# A nanobody against a RelE family toxin

The target is a RelE family toxin from a type II toxin-antitoxin system of Planococcaceae. The binding site lies near its N-terminus, where a strand and neighbouring helices present hydrophobic side chains among polar and positively charged ones.

Target sequence: MLKILLDKQPRKFLQKQEKSVQLRIYNALQGLKEIPPVGDIRKMQGRQDSYRLRVGTYRAIYTIDYVSETVHILTIDNRGSIY

Starting nanobody: QVQLVESGGGLVQAGDSLRLACAASGITIDDYLMGWFRQAPGKEREYIARITANLDIAYYADSVKGRYTISRDNAKNTAYLQMNSLKPEDTANYYCAALKDDFGNFGSSTEEYWGQGTQVTVSS

Folding the sequences together gives this model.
């Protein structure tokens, strides 16, 4: 099974969310360890091994490093959020 | 040397509460997924609960959901399991475990640590 690492932005984003959202996103991220990965996943154009996982209105952008067997979660945001 | 030492077990009556503690040394639990397991005589070890290092996200087995609460106190380097509404079926040795992987599975990693267990006995 692959490992999952959260970058700084995803960790900080999740810290601001309610516990129910934190749990929901953490559970969805677990599916990325599986082969084939479980979830609402799309491959991103123009970048090898880059993918998007959708969890309700949230999305997580991730890459896979096959050498280290690690899924790197690069960003998490709420699709409907506008600053 | 890494050690996890469970305490707080004992003999109680059905309906009672107990709080188990898992004191760690040799690691700082801040970075560890902490888990609780139990094993009744003649049965396989059963997963009960885990709490992530990041954000203290707690997960529970269906058998204990709503009755047990896992927590951590990083200042005391200790994880806890609050067990309420105890039943005779909860009688078991209770073990804590630590894994440096918030998304990992216990039993499948070479770098994980286990306590020696504390007995909980619930009489009717």
């Amino acid at each position: 099974m692959l490992k999952i690492l959260l970058d700084k932005q995803p960790r900080k984003f999740l810290q601001k969310q309610e516990k129910s959202v934190q749990l929901r996103i953490y559970n969805a991220l677990q599916g990325l360890k599986e082969i084939p990965p479980v979830g609402d996943i799309r491959k991103m154009q123009g970048r090898q091994d880059s993918y998007r996982l959708r969890v309700g209105t949230y999305r997580a952008i991730y890459t896979i490093d096959y050498v280290s067997e690690t899924v790197h979660i690069l960003t998490i945001d709420n699709r409907g959020s506008i600053y | 040397q890494v050690q996890l030492v469970e305490s707080g077990g004992g003999l109680v009556q059905a309906g009672d509460s107990l709080r188990l503690a898992c004191a760690a040394s040799g690691i700082t639990i801040d970075d560890y997924l902490m888990g609780w397991f139990r094993q009744a005589p003649g049965k396989e070890r059963e997963y009960i609960a885990r709490i992530t290092a990041n954000l203290d996200i707690a997960y529970y087995a269906d058998s204990v959901k709503g009755r047990y609460t896992i927590s951590r106190d990083n200042a005391k380097n200790t994880a806890y399991l609050q067990m309420n509404s105890l039943k005779p079926e909860d009688t078991a040795n209770y073990y804590c475990a630590a894994l440096k992987d918030d998304f990992g599975n216990f039993g499948s990693s070479t770098e994980e640590y286990w306590g020696q267990g504390t007995q909980v006995t619930v009489s009717s």

Numbering runs sequentially along each chain, without an antibody numbering scheme. All structures and binding outcomes here are computed predictions, not measurements. Each round makes one or more swaps in the incumbent, the best design so far, which is initially the starting nanobody.

## The helical face and the pocket beside the strand

Round 1 combines L55S and I57H in CDR2 with F103T in CDR3, and predicted binding falls. In the incumbent, Leu55 rests on target Leu14, Gln15 and Gln22, and Ile57 on Gln22, Leu23 and Tyr26. Phe103 occupies a pocket formed by target Ile4, Leu6, Tyr26, Leu29 and Gln30. All three become more polar, and the variant has no reliable pose.

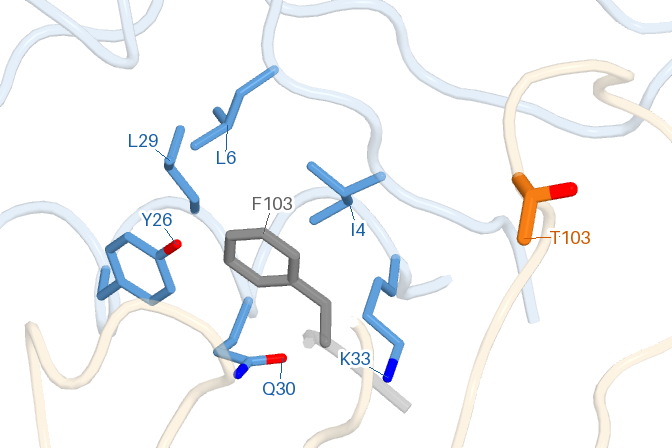
F103T overlaid on the earlier pose near Ile4, Leu6 and Tyr26, with the old side chain gray, the new one orange and target residues blue. Each close-up shows one of several predicted models, with close polar atoms joined by dashes; the discussion ignores those that don't recur across predictions.

Round 2 tries F103T alone, which makes the nanobody a poorer predicted binder than the incumbent. This swap suffices to leave the pose uncertain, probably because threonine is too small and polar for a largely hydrophobic pocket.

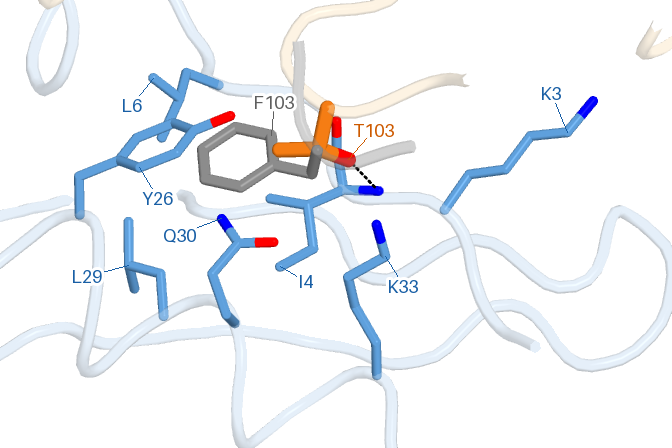
F103T beside target Ile4, Leu6, Tyr26 and Leu29.

In round 3, I57T, F103Y and the CDR3 swap G104D are expected to reduce affinity. Hydroxyl groups enter two hydrophobic contacts, and a charge replaces a glycine that only grazes target Lys33. With no dependable pose, their effects cannot be separated.

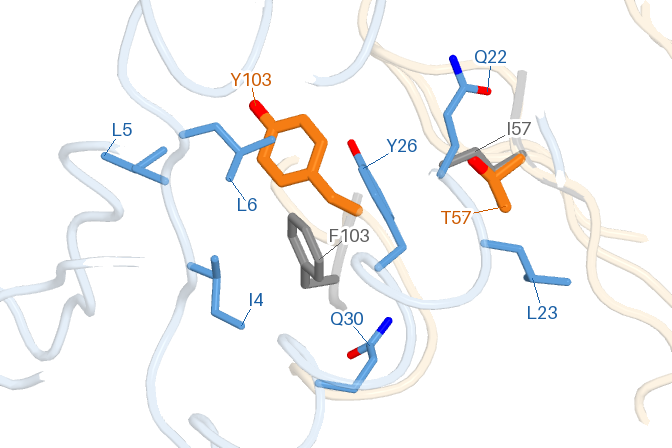
F103Y and I57T overlaid on the earlier pose near target Leu6, Leu23 and Tyr26.

With round 4's D56F, I57L and G104F in place, modelled binding drops. Asp56 in CDR2 merely brushes target Lys19, so both phenylalanines add bulk at the periphery, while leucine reshapes the contact with target Leu23. No convincing complex emerges.

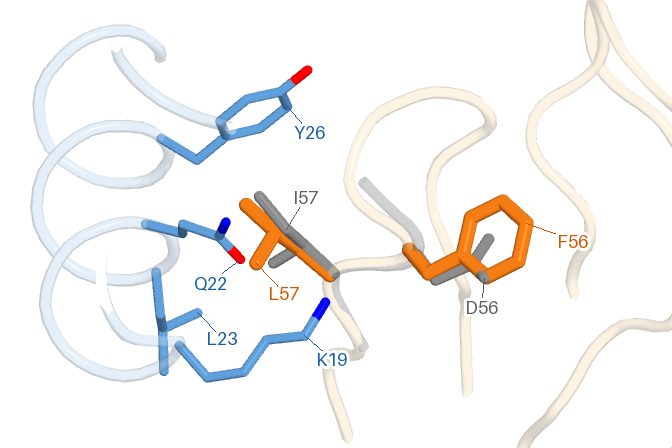
I57L and D56F overlaid on the earlier pose near target Lys19, Leu23 and Tyr26.

Round 5 brings L55W, Y59T and G104W, giving a weaker predicted binder. Tyr59 in CDR2 had leaned on target Leu23 and hydrogen-bonded to Asn27. Threonine may not reach them, and the tryptophans may crowd the interface, but the pose is too uncertain to tell.

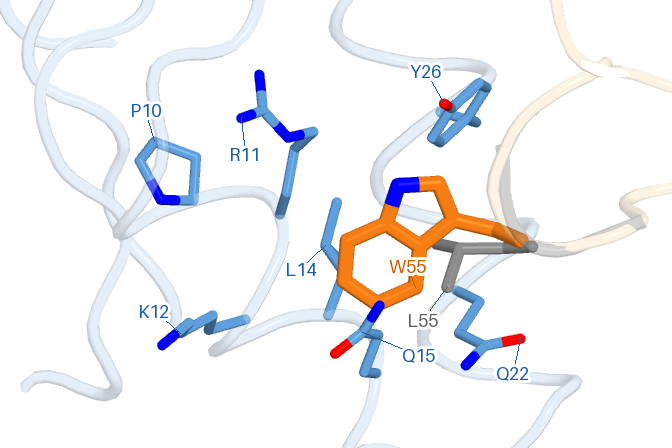
L55W overlaid on the earlier pose near target Leu14, Gln15 and Gln22.

Incorporating D56Y, I57V and G104S in round 6 lowers computed affinity. Valine shortens the side chain facing target Leu23 and Tyr26, and serine restricts a flexible backbone position. Either could matter, though no trustworthy pose shows it.

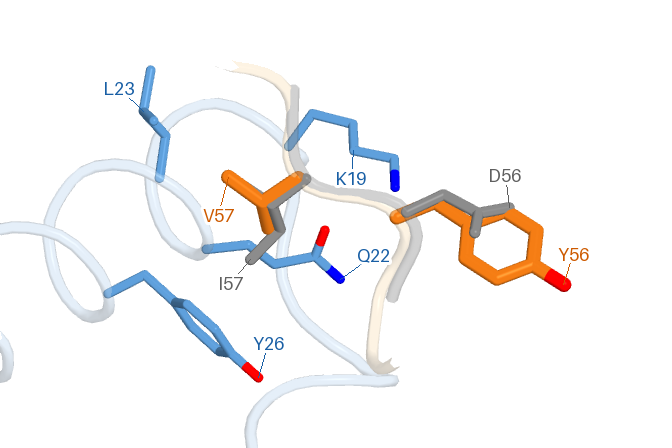
I57V and D56Y overlaid on the earlier pose near target Lys19, Leu23 and Tyr26.

Round 7 installs R50I, L55V and F103M, and predicted binding declines without a settled pose. Arg50 in CDR2 had only skimmed target Gln30. Positions 55 and 103 stay hydrophobic, so that property alone does not appear to secure the complex.

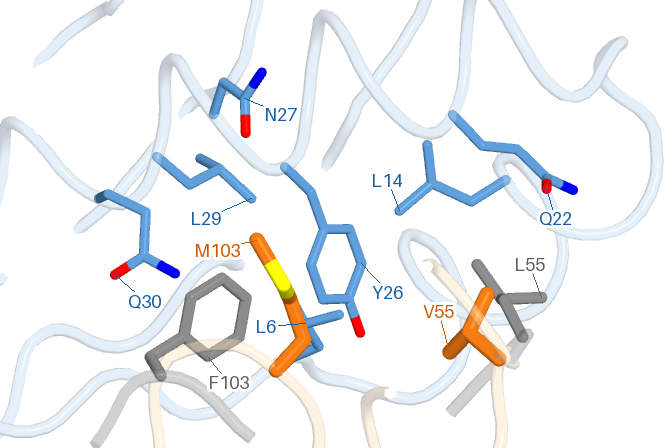
F103M and L55V overlaid on the earlier pose near target Leu6, Leu14 and Tyr26.

Relative to the incumbent, round 8's R50S, L55I and D102N yield a poorer modelled binder. Isoleucine moves the branch point facing target Leu14, and asparagine neutralizes the CDR3 aspartate that hydrogen-bonds to target Tyr26. The pose is again unresolved.

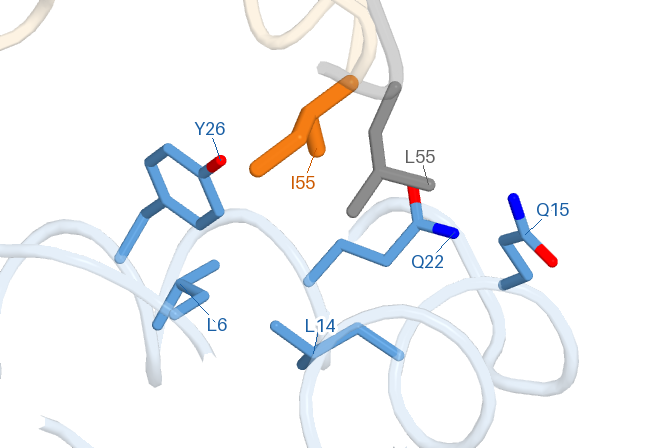
L55I overlaid on the earlier pose near target Leu14, Gln15 and Gln22.

In round 9, T52V and N54P in CDR2, with N105G in CDR3, are predicted to weaken affinity. Thr52 had packed against target Tyr26 and Asn54 had hydrogen-bonded to it, while Asn105 lightly touched Met1 and Lys33. Proline cannot make that bond and may distort the loop; no reliable pose results.

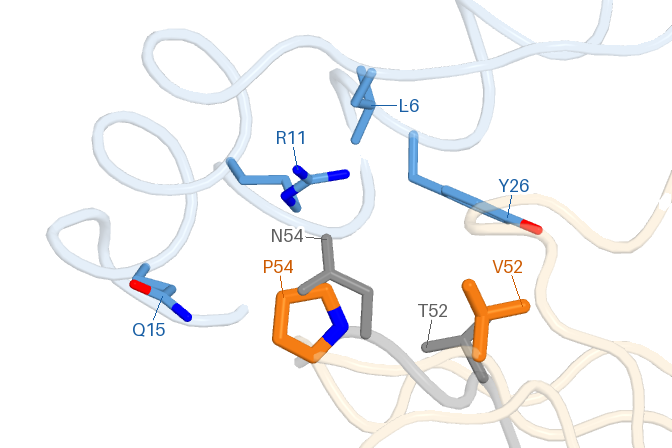
N54P and T52V near target Leu6, Arg11, Gln15 and Tyr26.

With I57T, Y59T and G104F in round 10, computed binding falls and the placement is uncertain. Both side chains covering target Leu23 shrink, plausibly uncovering it. The starting nanobody remains the incumbent.

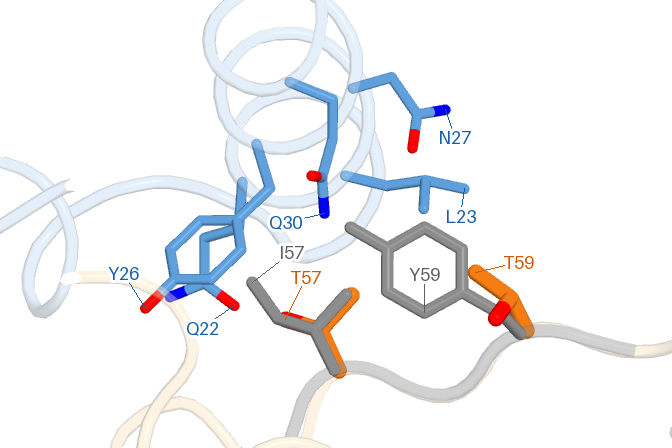
Y59T and I57T overlaid on the earlier pose near target Leu23, Tyr26 and Asn27.

## CDR2 around target Leu14 and Tyr26

Round 11 tries N54F, which makes the nanobody a far better predicted binder. Asparagine offered a hydrogen bond to target Tyr26, whereas phenylalanine lies against Leu6, Arg11, Leu14, Gln15 and Tyr26. Burying this broad patch, probably including the aliphatic stems of its polar residues, seems worth much more than the bond. This design becomes the incumbent.

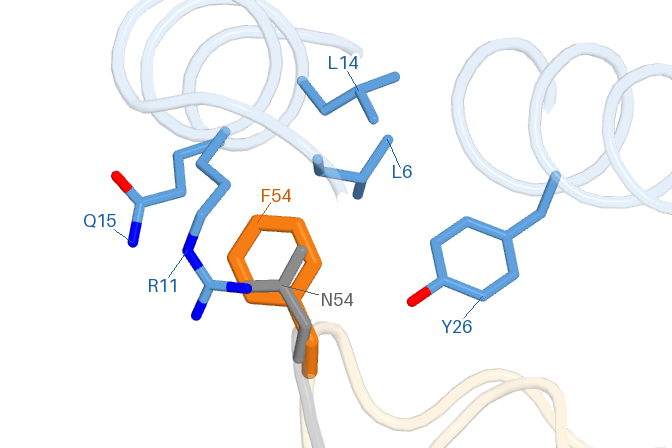
N54F among target Leu6, Arg11, Leu14, Gln15 and Tyr26.

F54W, in round 12, is expected to reduce affinity. Tryptophan keeps the other partners but loses target Tyr26, and binder Phe103 parts from target Gln30. The larger ring apparently fits less well, and Phe54 stays.

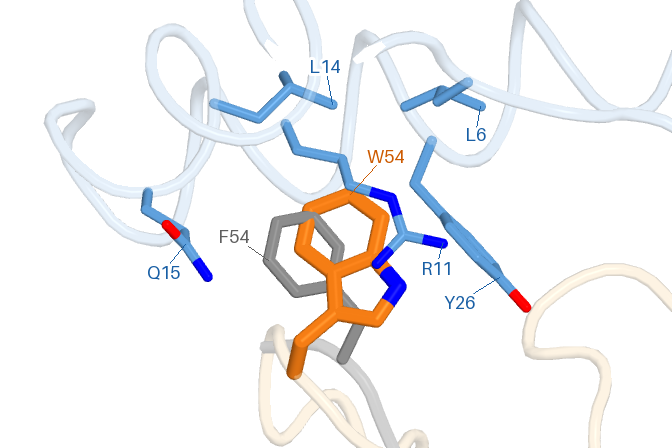
F54W among target Leu6, Arg11, Leu14, Gln15 and Tyr26.

With D56E in round 13, predicted binding stays about level. Either acid makes only glancing contact with target Lys19, so the extra length seems to add nothing. The incumbent keeps Asp56.

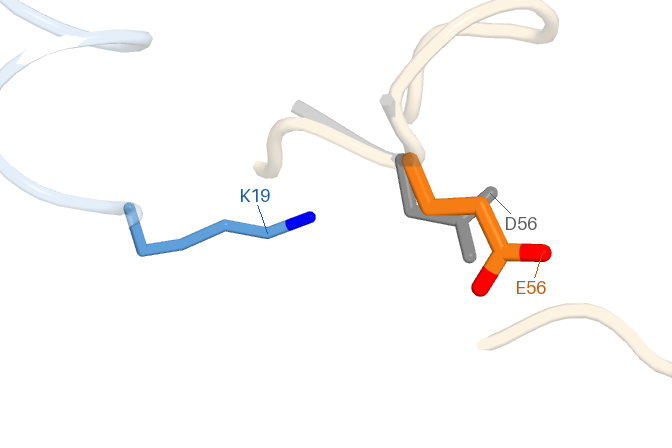
D56E beside target Lys19.

Round 14 combines T52L and A53S in CDR2 with G107Y in CDR3, producing a poorer modelled binder. Leu52 still meets target Tyr26, and positions 53 and 107 remain free of steady contact. Binder Phe54 gains a backbone hydrogen bond to target Gln15, and Asp102 reaches Lys3. However, binder Leu55 loses target Gln15 and its backbone bond to Lys19, and Tyr59 loses its bond to Asn27. These losses may outweigh the gains, and the swaps are dropped.

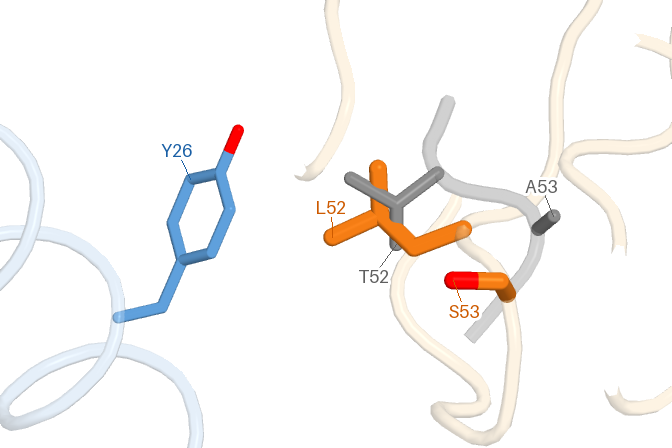
T52L and A53S with target Tyr26.

## The N-terminal strand and its surroundings

In round 15, D31R in CDR1, with F103I and N105D, is predicted to boost affinity greatly. The pose shifts. Arg31, replacing an aspartate with no steady contact, hydrogen-bonds to the backbone of target Leu6 and packs against Arg11 despite their like charges. Ile103 keeps phenylalanine's pocket partners and its backbone bond to target Lys33, while Asp105 loses asparagine's light touch there.

Binder Asp101 now lies against target Lys3, bonds to the Ile4 backbone and forms a salt bridge with Lys33, although Tyr59 loses its bond to Asn27. Closer engagement of the strand may explain the gain, but no single swap can be credited. All three carry forward.

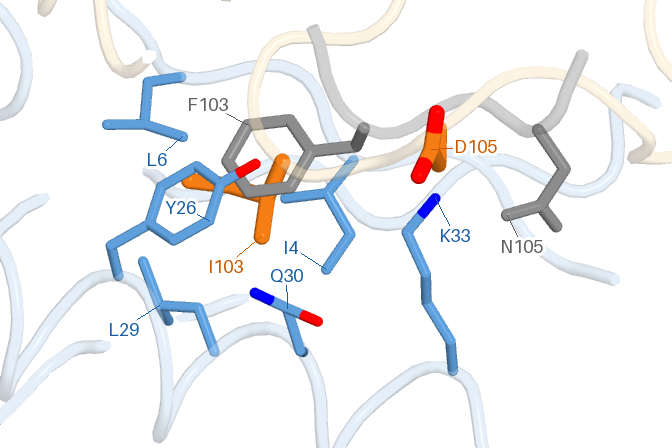
F103I and N105D near target Ile4, Leu6, Tyr26 and Lys33.

With round 16's I29V in CDR1 and G107R and T110S in CDR3, predicted binding rises. Position 29 of the binder has no steady contact before or after. Arg107 reaches target Met1, which glycine did not, and Ser110 gives up threonine's faint contact with Met1 and Lys3. Binder Glu111 gains a salt bridge to target Lys3, while Arg31 loses its bond to Leu6. The new N-terminal contacts plausibly account for the improvement, and this design becomes the incumbent.

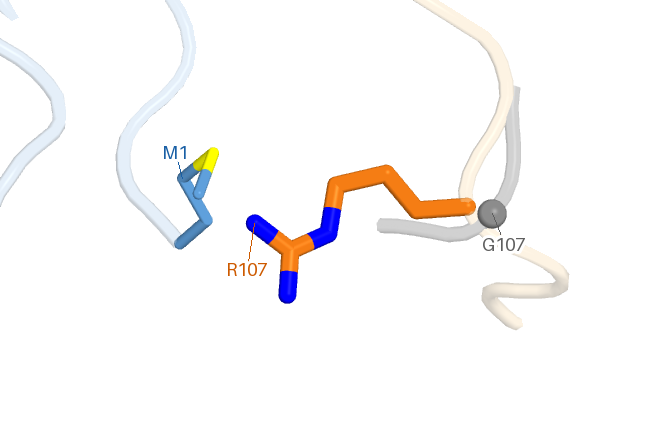
G107R beside target Met1.

Round 17's F54W, D56E and D102S make a far poorer predicted binder, with no credible pose. In the incumbent, Asp102 pairs backbone to backbone with target Ile4, packs against Leu5 and hydrogen-bonds to the Leu6 backbone. Serine may undo that anchoring, but tryptophan was already unfavorable at position 54 and could share the blame.

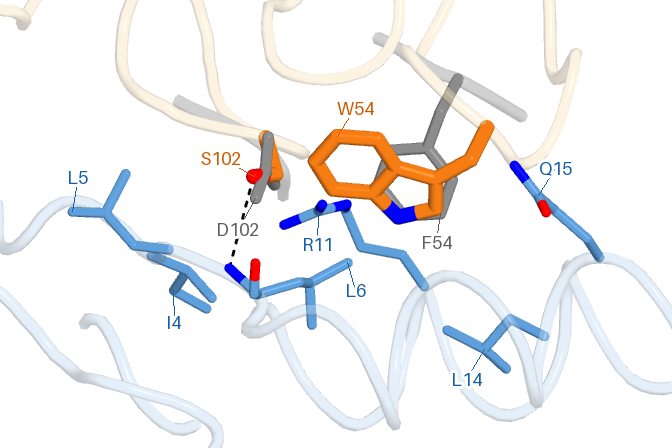
D102S and F54W near target Ile4, Leu5, Leu6 and Leu14.

Incorporating F54E in round 18 sharply reduces computed affinity and leaves the pose undetermined. Phe54 now rests on target Arg11, Leu14 and Gln15. Glutamate might seem a partner for that arginine, but the patch apparently needs a nonpolar surface more than an opposite charge.

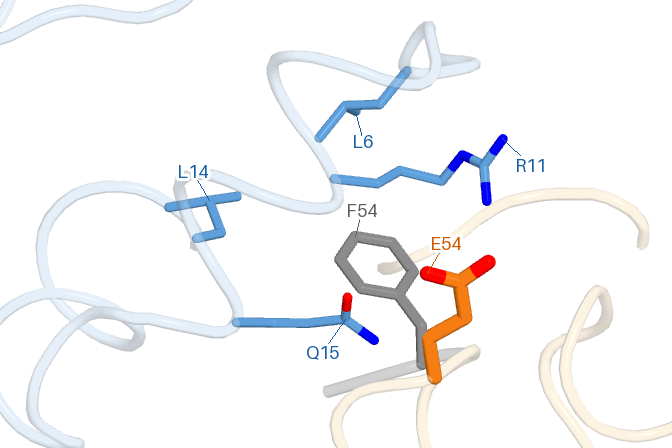
F54E overlaid on the earlier pose near target Arg11, Leu14 and Gln15.

With G104P, D105R and R107Y in round 19, predicted binding falls steeply. The backbone bond from position 104 moves from target Tyr26 to Gln30. Arg105 packs against target Lys33, bonds to its backbone and forms a salt bridge with Glu34, while binder Asp102 gains contact with Leu6 and a salt bridge to Arg11. Yet Tyr107 lets go of target Met1, Ile103 loses Leu6, and Glu111 loses its bridge to Lys3. The new contacts apparently cannot compensate for a disturbed CDR3.

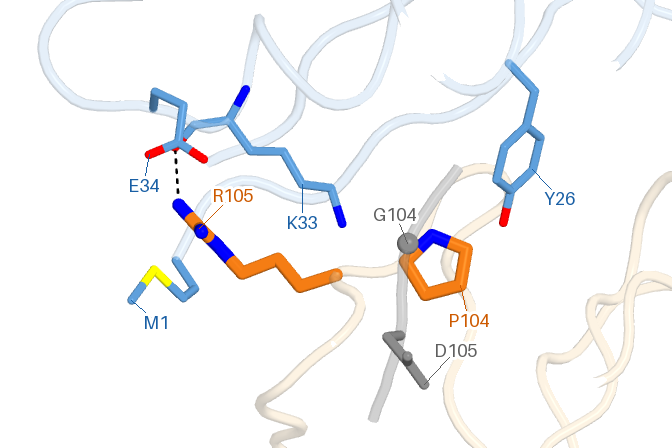
G104P and D105R near target Tyr26, Lys33 and Glu34.

## What the target asks of a binder

The best design comes from round 16 and carries I29V, D31R, N54F, F103I, N105D, G107R and T110S. It is predicted to bind far better than the starting nanobody, with a confidently modelled interface.

Its sequence: QVQLVESGGGLVQAGDSLRLACAASGITVDRYLMGWFRQAPGKEREYIARITAFLDIAYYADSVKGRYTISRDNAKNTAYLQMNSLKPEDTANYYCAALKDDIGDFRSSSEEYWGQGTQVTVSS

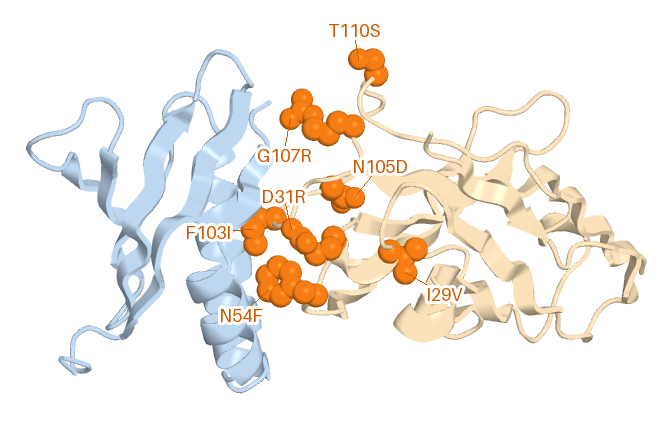
The final complex, with the target pale blue, the binder pale orange and side chains that differ from the start as orange spheres.

On the helical face, the predictions favor phenylalanine at binder position 54, against target Arg11, Leu14 and Gln15. Leu55, Ile57 and Thr52 extend the packing across target Gln22, Leu23 and Tyr26, though they were only ever changed in combination. Position 103 suits a substantial hydrophobic residue, isoleucine or phenylalanine, in the pocket between target Ile4, Leu6, Tyr26 and Leu29.

Along the strand, the favored design uses Asp101 and Asp102 to bond with the target backbone, and Asp101 and Glu111 to pair with target Lys33 and Lys3, respectively. Arg31 and Arg107 pack at the margins, though neither was tested alone.

The predictions argue against threonine at 103 and against tryptophan or glutamate at 54. Every variant replacing Gly104 also fares worse, always alongside other swaps, so glycine is the prudent choice there. New salt bridges appear to be a poor trade when they cost pocket packing and the hold on the target's N-terminus.